Scientist: The target is a bacterial carrier domain-containing protein, and the binder is a nanobody. Which surface does the binder cover? Both chains are numbered sequentially from their first residue.
Target: MEIKEKLALLEEEVLDMAAGELKPETALEDIDTWDSMAALSLIVLMEDKFSKKLTRDNLRTFVTVQDILNFMG
Starting nanobody: QVQLQESGGGLVQAGGSLRLSCKASGILGSDFVMTWYRQAPGKERELVALISRSGRSKTVDSVKGRFTISRDNVQNTVYLEMNNLKPEDTAVYYCNALNILADIDYWGQGTQVTVSS

Backbone model:
Amino acid sequence: MEIKEKLALLEEEVLDMAAGELKPETALEDIDTWDSMAALSLIVLMEDKFSKKLTRDNLRTFVTVQDILNFMG
Amino acid sequence: QVQLQESGGGLVQAGGSLRLSCKASGILGSDFVMTWYRQAPGKERELVALISRSGRSKTVDSVKGRFTISRDNVQNTVYLEMNNLKPEDTAVYYCNALNILADIDYWGQGTQVTVSS
């Protein structure tokens, strides 16, 4: 899956953002919609689309969107 | 202290429906998400559905189209509407209030759902 597709999934399924607004270098703390609902939505997305189990410990290590992209593989 | 109480579980035939309720007592902060988990015998507890305070909701793929989560903020109650139930839906269903970024959660005691073939 290409990086543009991964970013689109995050915008649509996790962050409720308009298409094309998200950048890999964006800090999660700077995203107004990065909250517990978004974090849980990301856990669902990782399992459903990437067959990866995102743990609470993994989640605590994420600082930027790039960290999420790295976990997606 | 927050307490969660589930209700509405029971025995139902395959293809049937149930509505679970979870009433919260006490005050939750704004970044708590209400969730339903389930645990079948011999299996790990799994997430089923979640709903934010604002009403954004998601369900996992295995129950998509069959389960619907909703909430009534006046009654401080969350619902799980379960339709077209299957034997594999048999589990104890747990209500959970979770602030995952702060690592704080509260659990109900669970309600049994049994779906017979």
């Amino acid at each position: 899956m290409e990086i543009k597709e991964k970013l689109a999934l995050l915008e649509e399924e996790v962050l409720d953002m308009a298409a094309g607004e998200l950048k890999p270098e964006t800090a999660l703390e700077d995203i107004d919609t990065w909250d517990s609902m978004a974090a849980l939505s990301l856990i669902v997305l990782m399992e459903d689309k990437f067959s990866k189990k995102l743990t609470r410990d993994n989640l605590r290590t994420f600082v930027t969107v790039q960290d999420i992209l790295n976990f997606m593989g | 202290q927050v307490q969660l109480q589930e209700s509405g579980g029971g025995l139902v035939q395959a293809g049937g429906s149930l509505r679970l309720s979870c009433k919260a007592s006490g005050i939750l902060g704004s970044d708590f998400v209400m969730t339903w988990y389930r645990q079948a015998p011999g299996k790990e507890r799994e997430l089923v559905a979640l709903i934010s305070r604002s009403g954004r909701s998601k369900t996992v793929d295995s129950v998509k189209g069959r389960f619907t989560i909703s909430r009534d903020n006046v009654q401080n109650t969350v619902y799980l509407e379960m339709n077209n139930l299957k034997p594999e839906d048999t589990a104890v269903y747990y209500c959970n209030a979770l602030n995952i970024l702060a690592d704080i959660d509260y659990w109900g005691q669970g309600t049994q759902v049994t779906v017979s073939s």

Colleague: It covers a loop, T33 to D35, and the helix that follows, where S36, M37, L40 and S41 line up. E13 and D16 add negative charge at one edge; R56 and R60 add positive charge at another. So the patch mixes a greasy strip with polar and charged spots. Every structure and every ranking here is a structure prediction model's opinion of the interface, not a laboratory measurement.

Scientist: Start with CDR2. Does K58M sacrifice binding strength?

Colleague: Yes, predicted strength is sacrificed. In the starting design, the binder's K58 forms a salt bridge with the target's E13, hydrogen-bonds to its backbone and rests against S41. M58 has no lasting contact with the target. Methionine carries no charge, so it can't replace the salt bridge, which probably explains the drop. The running best is still the starting design.

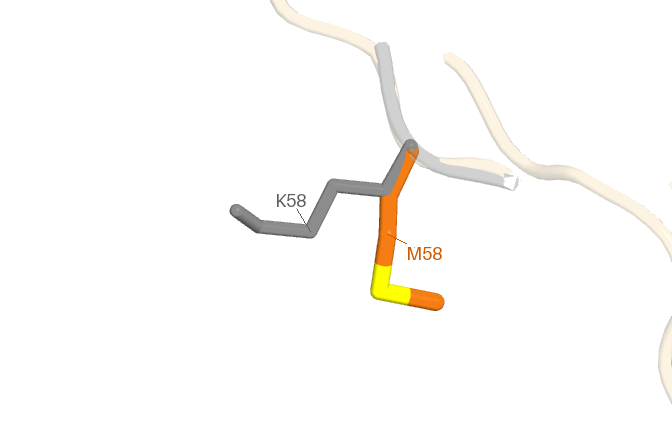
Close-up of K58M, with the old side chain in gray and the new one in orange; no target residue is close enough to be drawn. Throughout, dashed lines are the polar contacts of just the one model drawn; the discussion ignores those that don't recur across predictions.

Scientist: Also in CDR2, is the L50T variant predicted to bind the target more strongly?

Colleague: No, it appears to bind more weakly. The binder's L50 sits against the target's M37 and L40. Threonine is smaller and more polar, so it likely suits that greasy pair less well, though the model doesn't place T50 reliably. The swap is dropped.

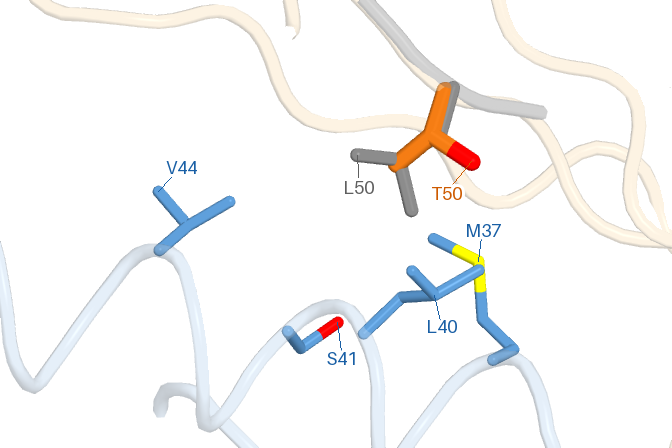
Close-up of L50T, old side chain gray and new one orange, with the target's M37, L40, S41 and V44 in blue.

Scientist: In CDR1, is the D31Y variant an improvement or a regression over the running best, in terms of binding?

Colleague: A regression, and a large one by prediction. The binder's D31 is busy: its side chain hydrogen-bonds to S36 and to that residue's backbone, and its own backbone bonds to S36 too. It does this despite sitting near D35, another negative charge. Tyrosine is much bulkier and lacks the carboxylate, so it probably can't keep the same bonds. Its position is uncertain, and the starting design stays.

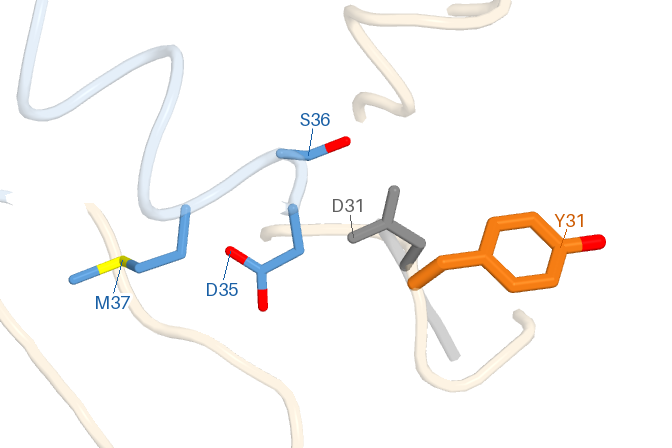
Close-up of D31Y, old side chain gray and new one orange, with the target's D35, S36 and M37 in blue.

Scientist: Two CDR2 swaps together now: S52Y/R56I. How would you characterise their impact on the bound state?

Colleague: The bound state is strongly destabilised, according to the model. The binder's S52 lies against the target's M37. The binder's R56 touches M37 as well and hydrogen-bonds to the backbone of V14. Isoleucine can't make that side-chain hydrogen bond, which may contribute. Neither new side chain is placed with confidence, and the pair doesn't show which swap does more harm. Neither is kept.

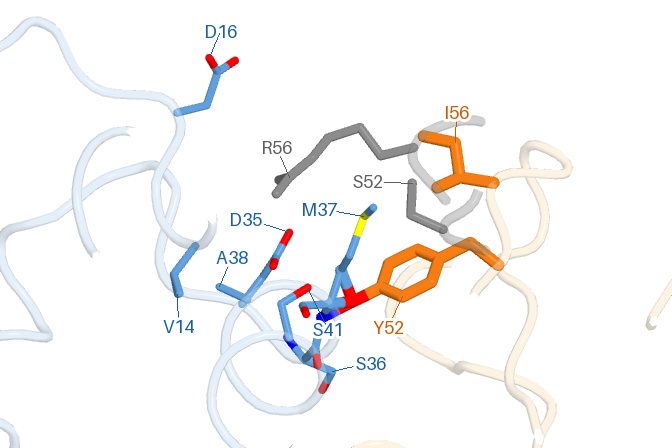
Close-up of S52Y and R56I, old side chains gray and new ones orange, with the target's V14, D16, D35, S36, M37, A38 and S41 in blue.

Scientist: Can I order D31E/S52Y without worrying about losing binding?

Colleague: No, predicted binding drops a long way. E31 keeps the negative charge of D31 but is longer, so it may not fit the close bonding to the target's S36. Y52 again replaces the small serine beside M37. Both new side chains are poorly resolved, and the blame can't be divided between them. The starting design remains the running best.

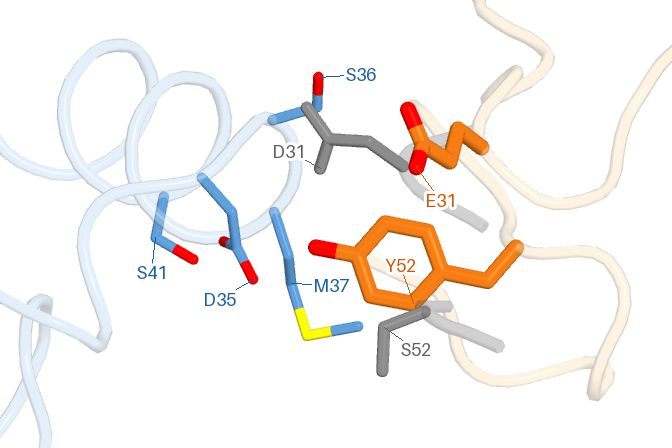
Close-up of D31E and S52Y, old side chains gray and new ones orange, with the target's D35, S36, M37 and S41 in blue.

Scientist: On to CDR3. If the I100V variant were made, would it lose grip on the target?

Colleague: Yes, its grip is expected to loosen. The binder's I100 reaches the target's S36, L40, R56 and L59, and its backbone hydrogen-bonds to S36. V100 keeps that bond and the contact with L40, and picks up A39, but loses R56 and L59. Valine is one carbon shorter, which likely costs it that reach. I100 stays.

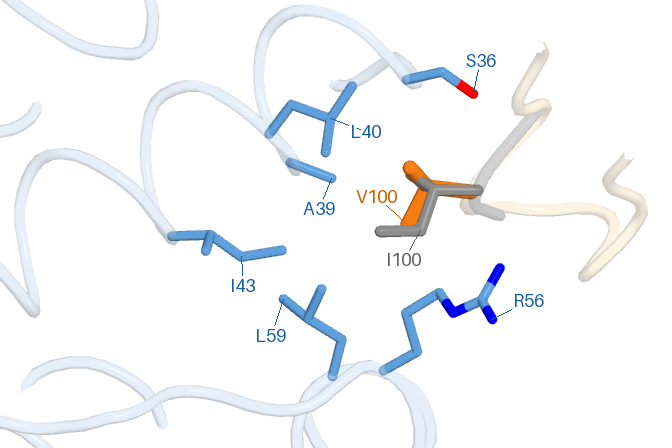
Close-up of I100V, old side chain gray and new one orange, with the target's S36, A39, L40, I43, R56 and L59 in blue.

Scientist: Does D31Y/S57L sacrifice binding strength?

Colleague: Yes, a great deal of it, by prediction. D31Y alone already ranks far lower, and adding S57L doesn't rescue it. The binder's S57 only grazes the target's M37, so there is little contact to lose there. The loss of D31's bonds to S36 is the likelier problem, though neither new side chain is placed clearly. Both swaps are dropped.

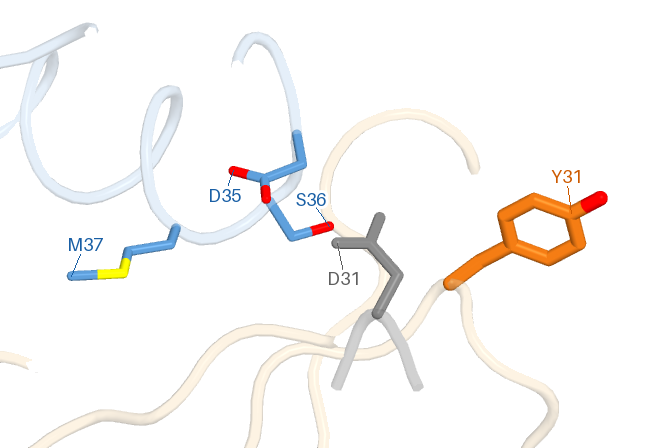
Close-up of D31Y, old side chain gray and new one orange, with the target's D35, S36 and M37 in blue.

Scientist: What about smaller changes in CDR2: is the S52T/S57A variant predicted to bind more strongly?

Colleague: No, it appears to bind more weakly. Both positions face the target's M37, S52 firmly and S57 lightly. The model can't settle where T52 or A57 goes, so the contacts don't explain the drop or say which swap causes it. The starting design carries on.

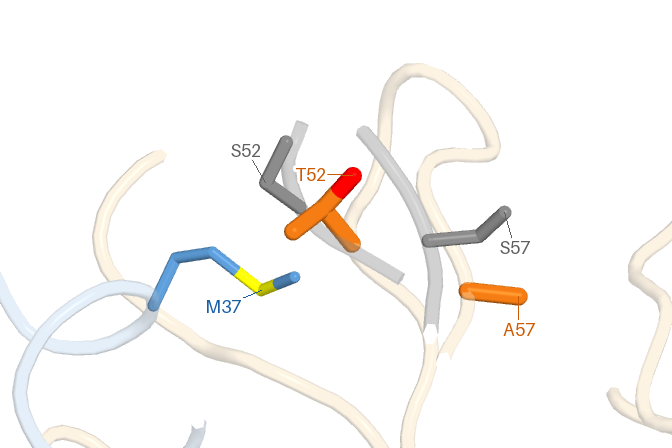
Close-up of S52T and S57A, old side chains gray and new ones orange, with the target's M37 in blue.

Scientist: In terms of binding, is the R56W/L101D variant an improvement or a regression over the running best?

Colleague: A regression, the model predicts. The binder's R56 gives up a positively charged side chain that bonds to V14's backbone. L101, which rests on the target's D35 and S36, becomes an aspartate. That puts a negative charge near D35, itself negative, so repulsion is a plausible cause. The two effects can't be separated, and both new side chains are uncertain. Neither swap is kept.

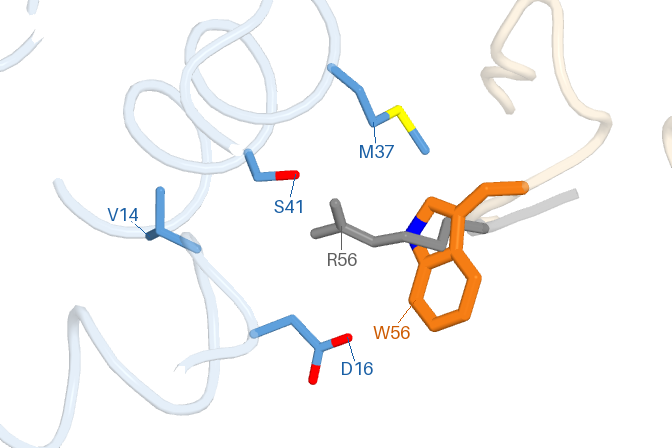
Close-up of R56W, old side chain gray and new one orange, with the target's V14, D16, M37 and S41 in blue.

Scientist: How would you characterise the impact of D105Q, in CDR3, on the bound state?

Colleague: The bound state is destabilised, by prediction. The binder's D105 forms a salt bridge with the target's R56. Glutamine is neutral, so that pairing goes, and Q105 finds no lasting contact. K58's salt bridge with E13 also disappears from the model. New contacts elsewhere, such as D103 against the target's R56, don't seem to compensate. D105 stays.

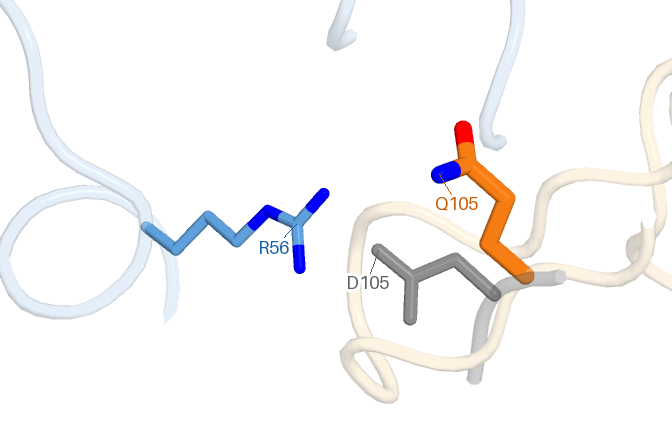
Close-up of D105Q, old side chain gray and new one orange, with the target's R56 in blue.

Scientist: Can I order N99S without worrying about losing binding?

Colleague: Yes, binding should hold steady, according to the model. The binder's N99 hydrogen-bonds to the target's S36, while the shorter S99 only skims S36 and R56. K58 trades its salt bridge with E13 for a hydrogen bond to S41, and I100 gains A39. Those gains may offset the losses. With no predicted advantage, the swap isn't carried forward.

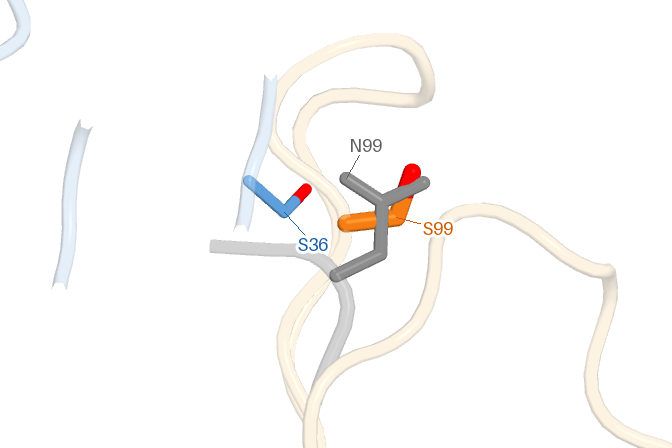
Close-up of N99S, old side chain gray and new one orange, with the target's S36 in blue.

Scientist: Next door, if the L98V variant were made, would it lose grip on the target?

Colleague: No, its grip is predicted to tighten. The contacts don't explain why: L98 sits against the target's L40, whereas the smaller V98 makes only light contact with S36, L40 and R56. L98V is carried forward as the new running best.

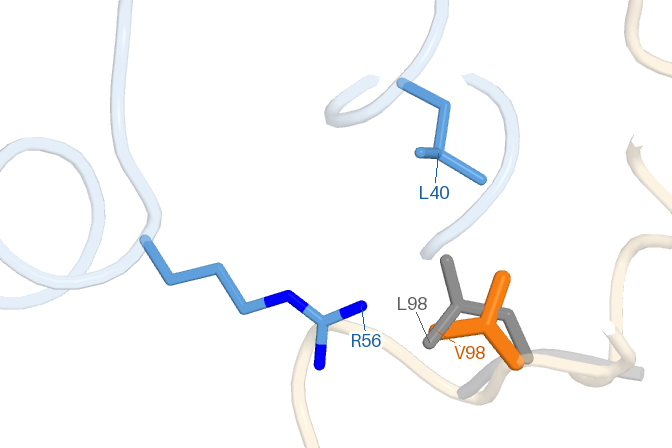
Close-up of L98V, old side chain gray and new one orange, with the target's L40 and R56 in blue.

Scientist: On top of L98V, does V33A/L101F sacrifice binding strength?

Colleague: No, predicted strength improves. A33 keeps S36 and M37 but gives up L40. F101 stays on the target's W34 and D35 and adds A39, though it loses its backbone bond to S36. Phenylalanine's larger aromatic face probably suits W34. The binder's R56 also gains a salt bridge with D35. The swaps came together, so neither earns the credit alone. Both are kept.

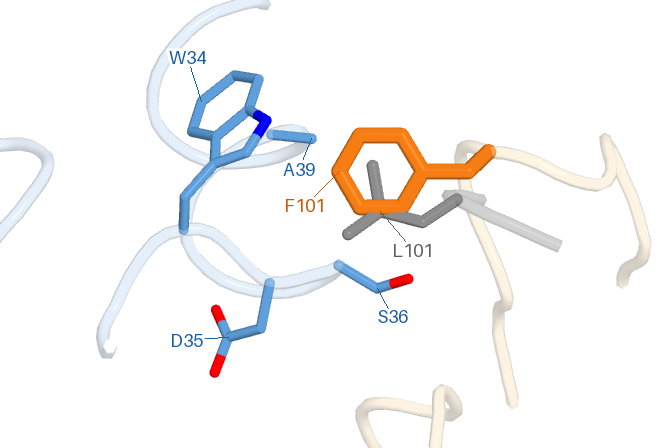
Close-up of L101F, old side chain gray and new one orange, with the target's W34, D35, S36 and A39 in blue.

Scientist: Is the R53D/S57A variant predicted to bind more strongly than that?

Colleague: Yes, it appears to bind more strongly. The contacts give no reason: position 53 touches nothing on the target before or after, and position 57 grazes M37 either way. Both swaps join the running best, with the credit undivided.

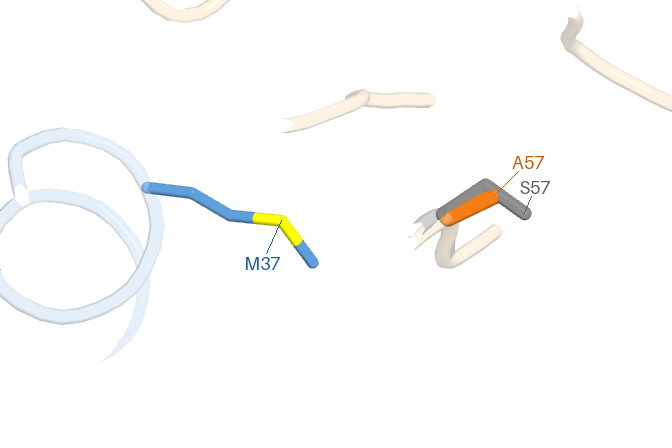
Close-up of S57A, old side chain gray and new one orange, with the target's M37 in blue.

Scientist: In terms of binding, is the S52V/D105I variant an improvement or a regression?

Colleague: A regression, and a large one by prediction. V52 still rests on the target's M37, but I105 has no charge to pair with the target's R56. K58's salt bridge with E13 goes too. Losing the charge at 105 is a likely factor, though the pair doesn't prove it. The running best stands.

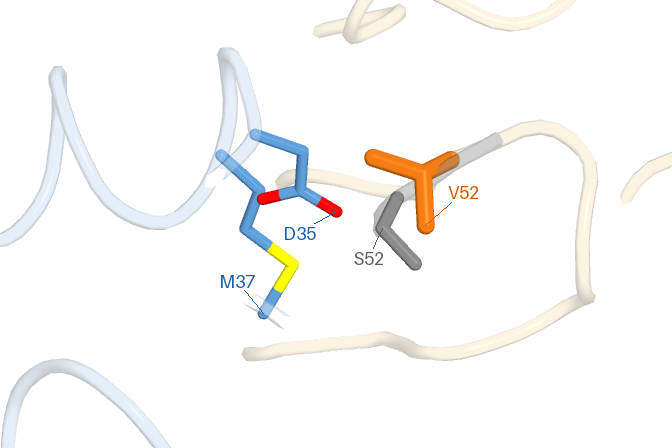
Close-up of S52V, old side chain gray and new one orange, with the target's D35 and M37 in blue.

Scientist: And I51L/D103V: what is its impact on the bound state?

Colleague: The bound state is destabilised, in the model's view. L51 brushes M37 just as I51 does. D103 has a salt bridge with the target's R56, which uncharged V103 can't make; it only grazes R56 and R60. That loss is the likelier cause, but the swaps weren't separated. Neither is kept.

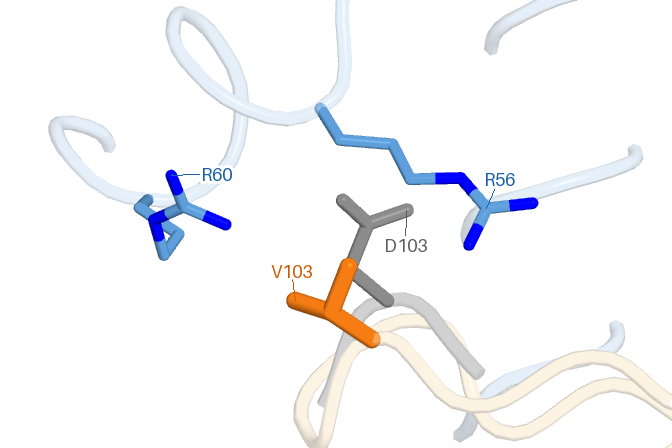
Close-up of D103V, old side chain gray and new one orange, with the target's R56 and R60 in blue.

Scientist: Which design is best overall, then?

Colleague: The one carrying V33A, R53D, S57A, L98V and L101F. It is predicted to bind far better than the starting design, and its modelled interface is confident.
Final nanobody: QVQLQESGGGLVQAGGSLRLSCKASGILGSDFAMTWYRQAPGKERELVALISDSGRAKTVDSVKGRFTISRDNVQNTVYLEMNNLKPEDTAVYYCNAVNIFADIDYWGQGTQVTVSS

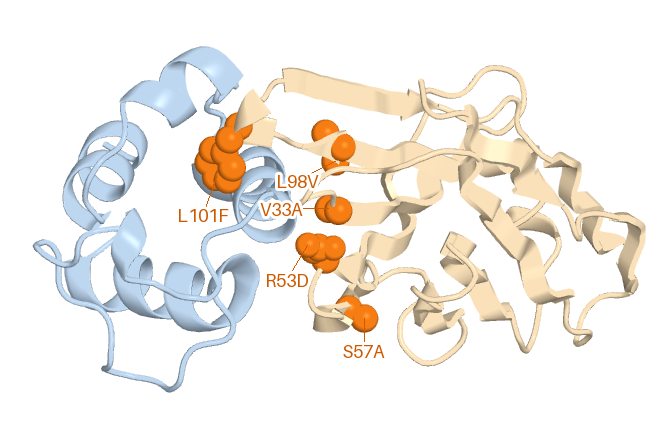
The whole final complex, target pale blue and binder pale orange, with the side chains that differ from the start as orange spheres.

Scientist: So what does this target want from a binder?

Colleague: The predictions favor matching its charges and filling its greasy strip. On the binder, keep D31 for S36; both Y and E there rank far lower, though E was tried only alongside S52Y. Keep a positive K58 for E13, and a negative D105 for the target's R56. D103 seems to do similar work, but was tested only in a pair. The binder's R56 reaches D16 and D35 in the final model, and both variants that replace it rank lower, again in pairs.

For the greasy strip, L50 suits M37 and L40 better than threonine does, and I100 is favored over the shorter valine. At 101, a large aromatic looks good beside W34, with A33 as its partner, while an aspartate there appears in a losing pair. Position 98 favors valine for reasons the contacts don't show, and 99 tolerates serine. Leave S52 alone for now: Y, T and V all appear in weaker variants, though never by themselves. R53D/S57A helps as a pair, but S57A also appears in a losing pair with S52T, so don't treat it as a sure gain. Above all, avoid trading a paired charge for a neutral side chain, or placing a new negative charge near D35 without bonds to pay for it.